The target is the N-terminal MTTase domain of tRNA-2-methylthio-N(6)-dimethylallyladenosine synthase from Thermosynechococcus vestitus. The site consists of a strand and its neighboring helices and loops, where a 70-residue minibinder docks.

Target sequence: RRYYITTFGCQMNKADSERMAGILEAMGLELAAEPDEADVLLYNTCTIRDNAEQKLYSYLGRQAKRKHQDPNLTLIVAGCVAQQEGEQLLRRVPEVDLVMGPQYANRLGELLEQVWN

Starting binder: DVFAESIEAVKKEYAQYSDVEMHYIYIRKGDLLYLIIIVNYRDKNGNPREDSVTFVYDEKKGEVSFVSKN

Here is the predicted structure of the unmutated complex.
Amino acid sequence: RRYYITTFGCQMNKADSERMAGILEAMGLELAAEPDEADVLLYNTCTIRDNAEQKLYSYLGRQAKRKHQDPNLTLIVAGCVAQQEGEQLLRRVPEVDLVMGPQYANRLGELLEQVWN
Amino acid sequence: DVFAESIEAVKKEYAQYSDVEMHYIYIRKGDLLYLIIIVNYRDKNGNPREDSVTFVYDEKKGEVSFVSKN
């Protein structure tokens, strides 16, 4: 399996993204060259800009369409927007498999195994 | 919001403690939607604690059920 992490915004999000990338690689995943080549696609989000939420939903809508034809795609939304939106995110994009706040990056492996099992 | 009652019940249970923070993790598995509520708080002795309370919503039945508390 391959992964891709799209990181929105700040230095704190970049550090969390690097940590999550390390966890995914320890699980045996390799970095994809592009989001469209990933089997595990993670959006690490922040609320520092007016359009961050809108951009996230636009990206998710595109990946939701792809997931209908490739049901092996795992979609993860992490970070501040994930925490802020919560259940509303899953109502708008039911194809998302995992929504978690920024403080739980270190539990990504455990949570992802729950998604798959 | 299918978990509104569940979240309020957890808020009421933990209202007796200080520094209470609640965080939400959602996992979708087909027709099942899991909510994991992580509660960080200080107990009555001032010690930091973290509890995990899990609920599941069954979309076919339209029902929320308690799963576990650690």

All structures and binding effects here come from computer prediction, not measurement.

At the start, the binder's second strand pairs with the target, with backbone hydrogen bonds from Y26 to target V99 and from R28 to target D97. Binder I25 and I27 rest on a largely nonpolar surface, H23 and I38 meet target Y104, and D1 lies near target E87. Throughout, numbers up to 70 denote binder residues and higher numbers denote target residues. Each round makes one or more swaps in the parent, the best design so far.

## Round 1: I25Q

I25Q, in the second strand, weakens predicted binding. Isoleucine nestles against target M100, Y104 and L111. Glutamine keeps the first two and hydrogen bonds to the G101 backbone, while the L111 contact passes to binder I27. The new bond probably does not repay the cost of putting a polar amide in a hydrophobic patch. I25 stays.

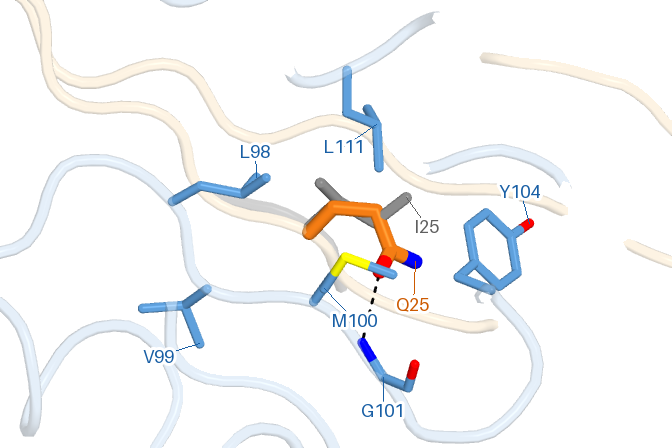
The I25Q swap, with the old side chain gray, the new one orange, and target residues including M100, G101, Y104 and L111 blue. In every panel, a dashed line is a polar contact in that particular model; the description keeps to bonds found in a majority of the models.

## Round 2: I27W

Two positions along, I27W ranks lower than the parent and is dropped. Tryptophan meets the same target residues as isoleucine: L98, Q114 and V115. However, binder R28 and K29 lose their hydrogen bonds to the backbones of P94 and Q114. New contacts from binder D1, including a salt bridge to target R91, do not compensate. The bulky ring may unsettle its neighbors.

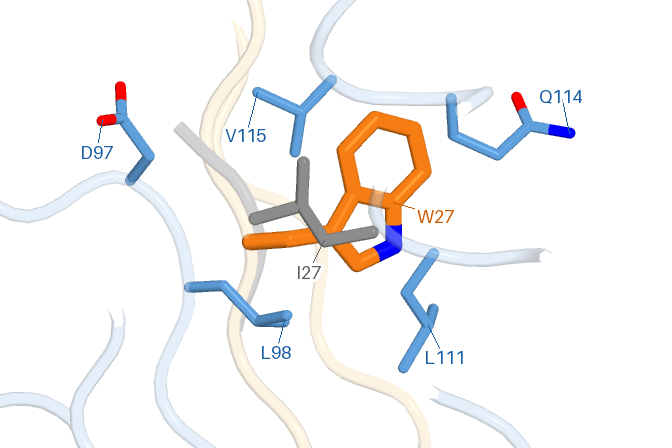
I27W beside target L98, Q114 and V115.

## Round 3: I38P

The calculation favors I38P, in the third strand, and this design becomes the parent. Both side chains lie against target Y104, so the contacts do not explain the gain. Proline restricts the backbone and often disrupts strands, which makes this a result to treat as specific to this position.

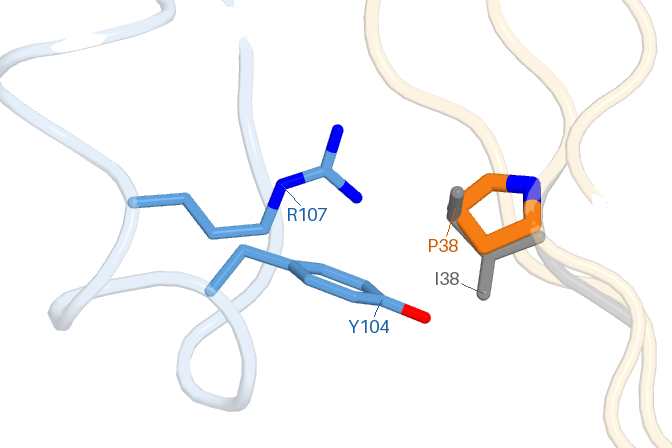
I38P with target Y104 and R107.

## Round 4: D1S/H23F/D31H

D1S/H23F/D31H is slightly superior by the score, and all three swaps carry forward. At the binder's N-terminus, serine replaces a negative charge near target E87 with a hydrogen bond to it. In the first strand, phenylalanine keeps histidine's packing against Q103 and Y104 but gives up a hydrogen bond to Q103. Loop position 31 has no lasting target contact either way. Relief of charge repulsion is a plausible benefit, though this round cannot separate the swaps.

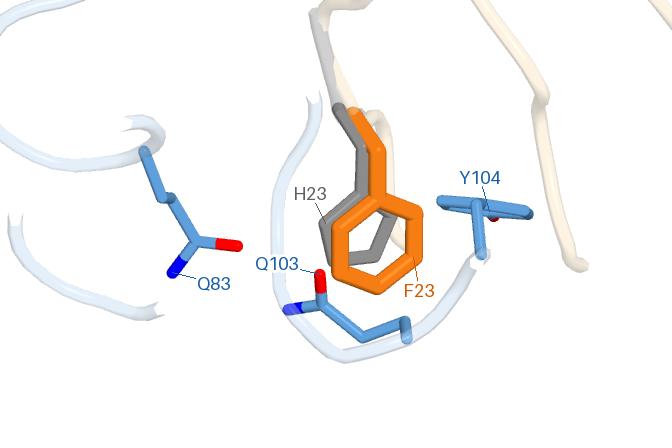
H23F near target Q83, Q103 and Y104.

## Round 5: Y26V/I27K/N40W

With Y26V/I27K/N40W, predicted binding is far weaker, and the parent stands. The binder docks differently. Y26 had spanned target G86, E87, L90 and V99, whereas valine reaches only L90 and its backbone bonds to D97 instead of V99. Lysine at 27 keeps V115 and bonds to the Q114 backbone but leaves L98. In the third strand, W40 finds new contacts with R107, E110 and L111. Losing two well-fitted second-strand side chains probably outweighs that addition, but no single swap can be blamed.

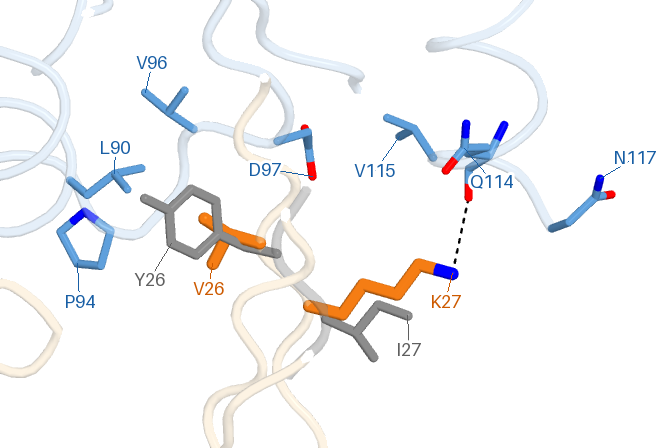
Y26V and I27K, with the old binder overlaid on the new pose, near target L90, D97, Q114 and V115.

## Round 6: Y24V/R28F/S52D

Y24V/R28F/S52D ranks about level with the parent and is not kept. Loop position 24 only grazes the target before and after. F28 retains the backbone bond to D97 and trades arginine's hydrogen bond to P94 for packing against L90 and P94. In the fourth strand, D52 gains a salt bridge with target R107 but also approaches the negative E110. Gains and losses may cancel, or each may be small.

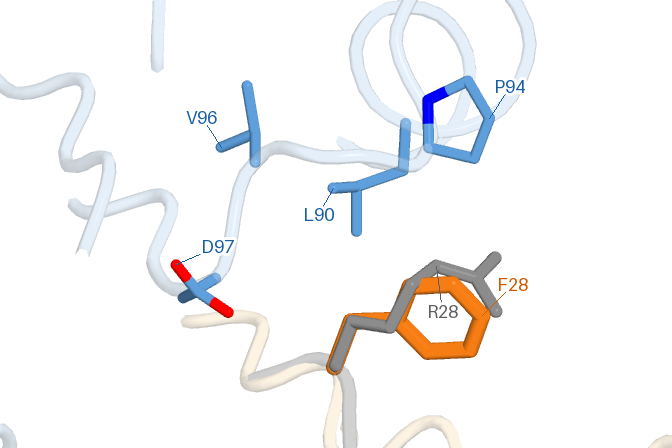
R28F among target L90, P94, V96 and D97.

## Round 7: S1D/F23H/P38I

Restoring three starting residues with S1D/F23H/P38I is disfavored by the calculation, so the parent is retained. H23 recovers its hydrogen bond to target Q103, I38 still touches Y104, and D1 again puts a negative charge beside E87. The result agrees with rounds 3 and 4, without showing how much each reversal costs.

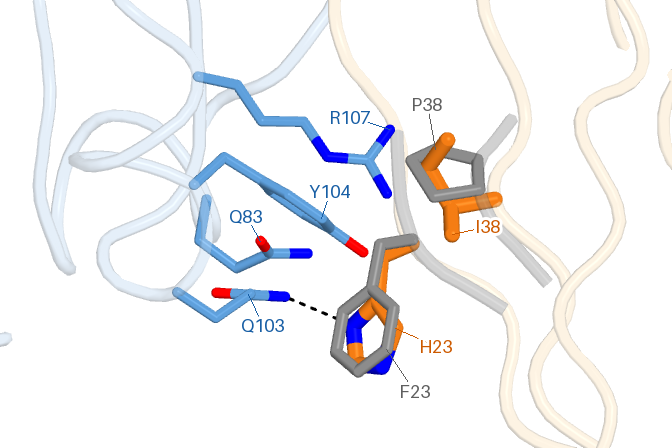
F23H and P38I with target Q83, Q103, Y104 and R107.

## Round 8: Y14F/Y26F/L33I

Predicted binding is essentially unchanged by Y14F/Y26F/L33I, and the swaps are set aside. Position 14, in the binder's helix, makes no consistent target contact. F26 preserves tyrosine's contacts with G86, E87, L90 and V99, suggesting that the ring matters more than the hydroxyl. In the third strand, I33 presses against target L90, which leucine only brushed, with no net benefit in this combination.

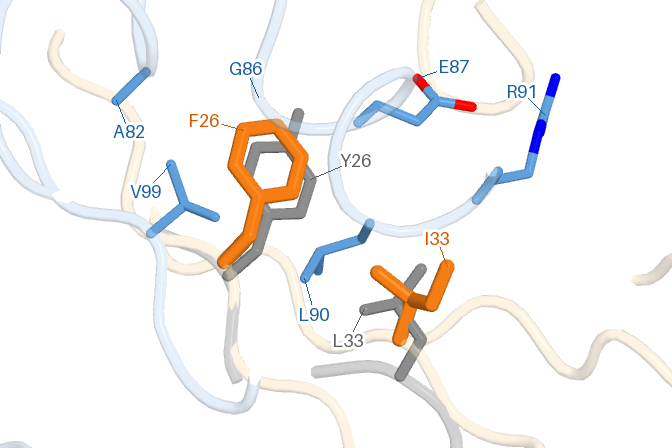
Y26F and L33I beside target G86, E87, L90 and V99.

## Round 9: F23I

F23I scores about the same as the parent, which keeps F23. Isoleucine covers target Q103 and Y104 as phenylalanine does, so an aromatic ring seems unnecessary here. Nearby, the backbones of binder M22 and Y24 gain hydrogen bonds to Q83, while I25 loses touch with M100.

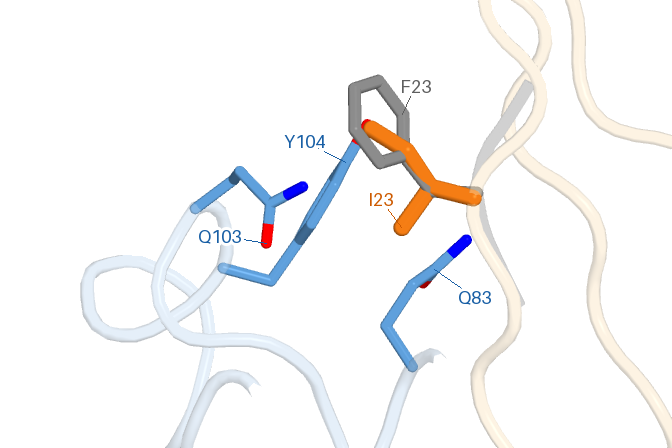
F23I next to target Q83, Q103 and Y104.

## Round 10: I27W

Tried on the current parent, I27W is again inferior by the score and is discarded. Tryptophan still reaches target L98, Q114 and V115, but the rest of the strand suffers: I25 loses L111, Y26 no longer packs against V99, and K29 loses its bond to the Q114 backbone. Added contacts with Q83 do not make up for this. Similar results in two backgrounds suggest that tryptophan is too large for the position.

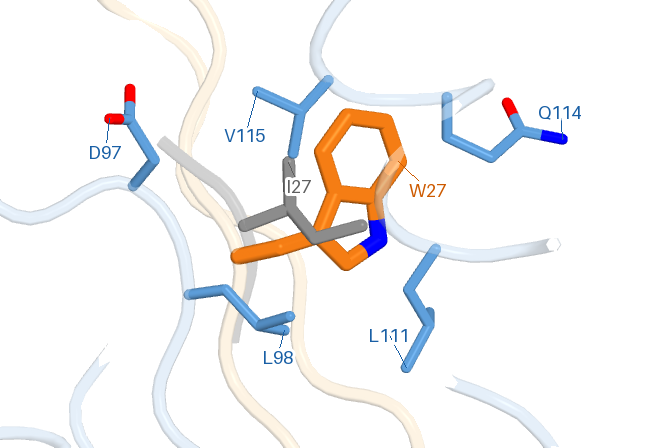
I27W with target L98, L111, Q114 and V115.

## Round 11: S1N/Y26R/I27H

S1N/Y26R/I27H ranks far lower, leaving the parent in place. Asparagine preserves the hydrogen bond to target E87. R26 keeps the backbone pairing with V99 but stops packing against it, and H27 holds L98 and V115 but loses Q114. Binder I25 and K29 also each lose a contact. As in round 5, positions 26 and 27 change together. Charged or polar groups probably suit this nonpolar stretch poorly, although their individual effects are unresolved.

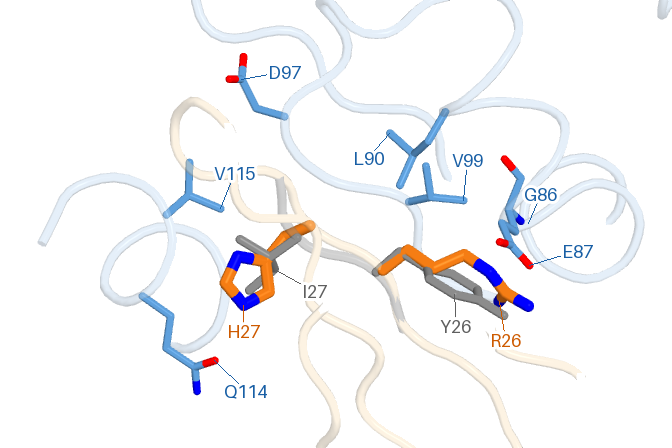
Y26R and I27H near target E87, L90, V99, Q114 and V115.

## Round 12: E8R/Y24L/Y26F

The calculation shows no clear preference between E8R/Y24L/Y26F and the parent, so nothing is carried forward. Helix position 8 has no stable contact with the target. L24 settles against target Q83, whereas tyrosine only skimmed V99. F26 again reproduces the contacts of Y26, supporting the idea that either ring serves.

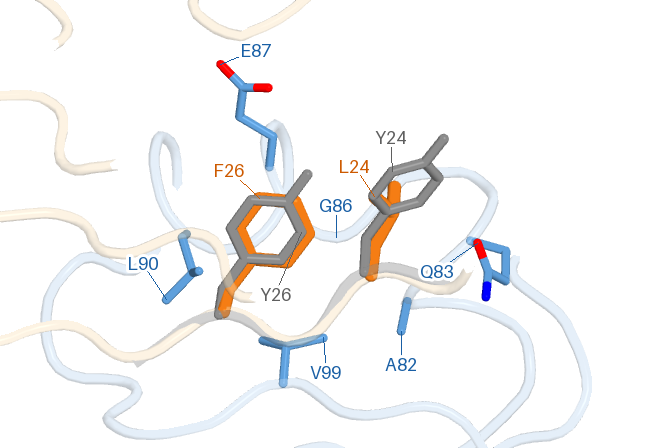
Y26F and Y24L with target Q83, G86, E87, L90 and V99.

## Round 13: L33V

L33V strengthens predicted binding and gives a new parent. Leucine lightly touches target E87 and L90, and the smaller valine only brushes L90. The added contacts lie elsewhere: binder F3 rests against E87, and the Y24 backbone bonds to Q83. Valine suits strands and may help the binder settle, but both contacts have also appeared in rounds without a gain, so the cause is uncertain.

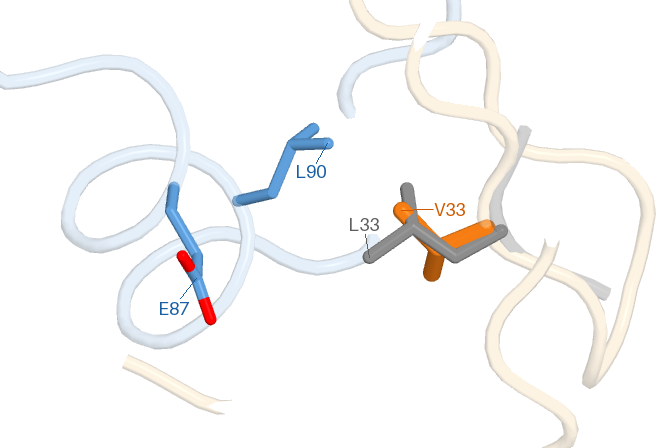
L33V beside target E87 and L90.

## Round 14: S1K

S1K leaves the ranking about where it was, and serine stays. Lysine gives up the hydrogen bond to target E87 and makes only glancing contact with E87 and R91. Elsewhere, binder E50 gains a salt bridge to R107. Serine's bond appears dispensable, and a positive charge brings no evident advantage.

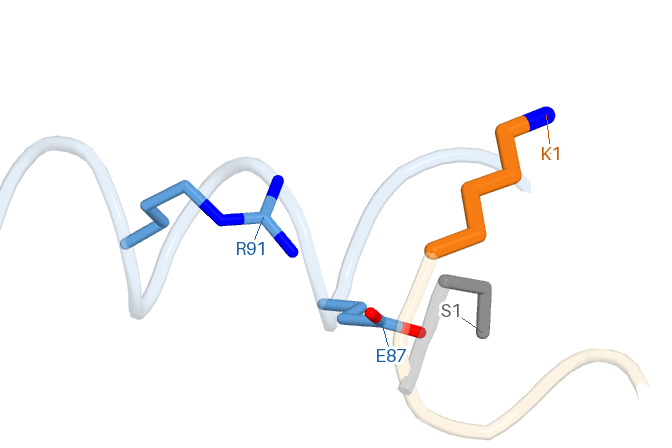
S1K near target E87 and R91.

## Round 15: S1D

Predicted binding is far weaker with S1D, and the swap is rejected. Aspartate replaces the hydrogen bond to target E87 with a close approach of like charges. Backbone bonds from binder V2 to E87 and from Y24 to Q83 disappear, as does the contact of I25 with M100. Since lysine also lacks serine's bond and is tolerated, repulsion is the likelier cause.

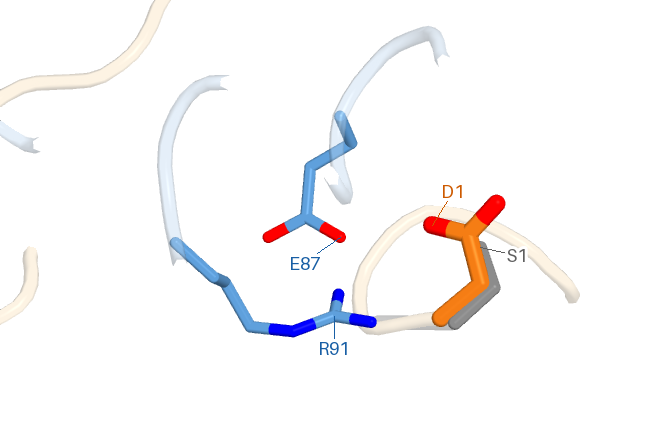
S1D near target E87 and R91.

## The final design

The best design is the parent from round 13, which carries D1S/H23F/D31H/L33V/I38P. It ranks far higher than the start, and its interface is predicted with confidence.

Final binder: SVFAESIEAVKKEYAQYSDVEMFYIYIRKGHLVYLIIPVNYRDKNGNPREDSVTFVYDEKKGEVSFVSKN

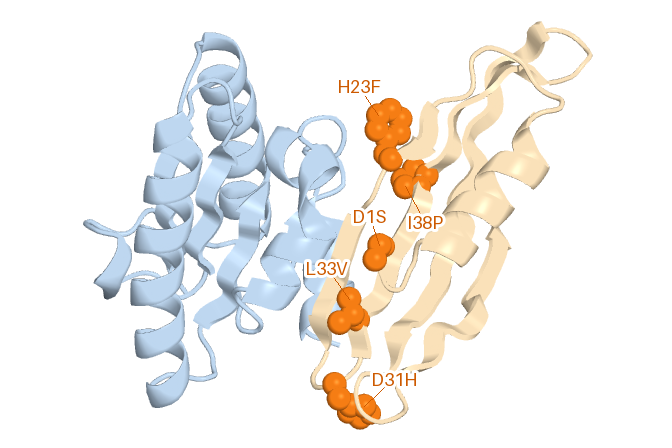
The final complex, with the target pale blue, the binder pale orange, and side chains that differ from the start as orange spheres.

## What the target wants

The predictions favor a binder strand that pairs with the backbone of target D97 and V99 and presents hydrophobic side chains. Isoleucine at binder position 25 fits against M100, Y104 and L111. Tyrosine or phenylalanine at 26 covers G86, E87, L90 and V99, and isoleucine at 27 meets L98, Q114 and V115.

Around this core, the calculation prefers proline to isoleucine at 38, beside target Y104, and valine to leucine at 33, near L90. It accepts phenylalanine or isoleucine at 23, against Q103 and Y104, and serine or lysine at 1.

The predictions argue against glutamine at 25, tryptophan at 27, and removing the ring at 26 while making 27 polar. They also favor keeping a negative charge off position 1, next to target E87.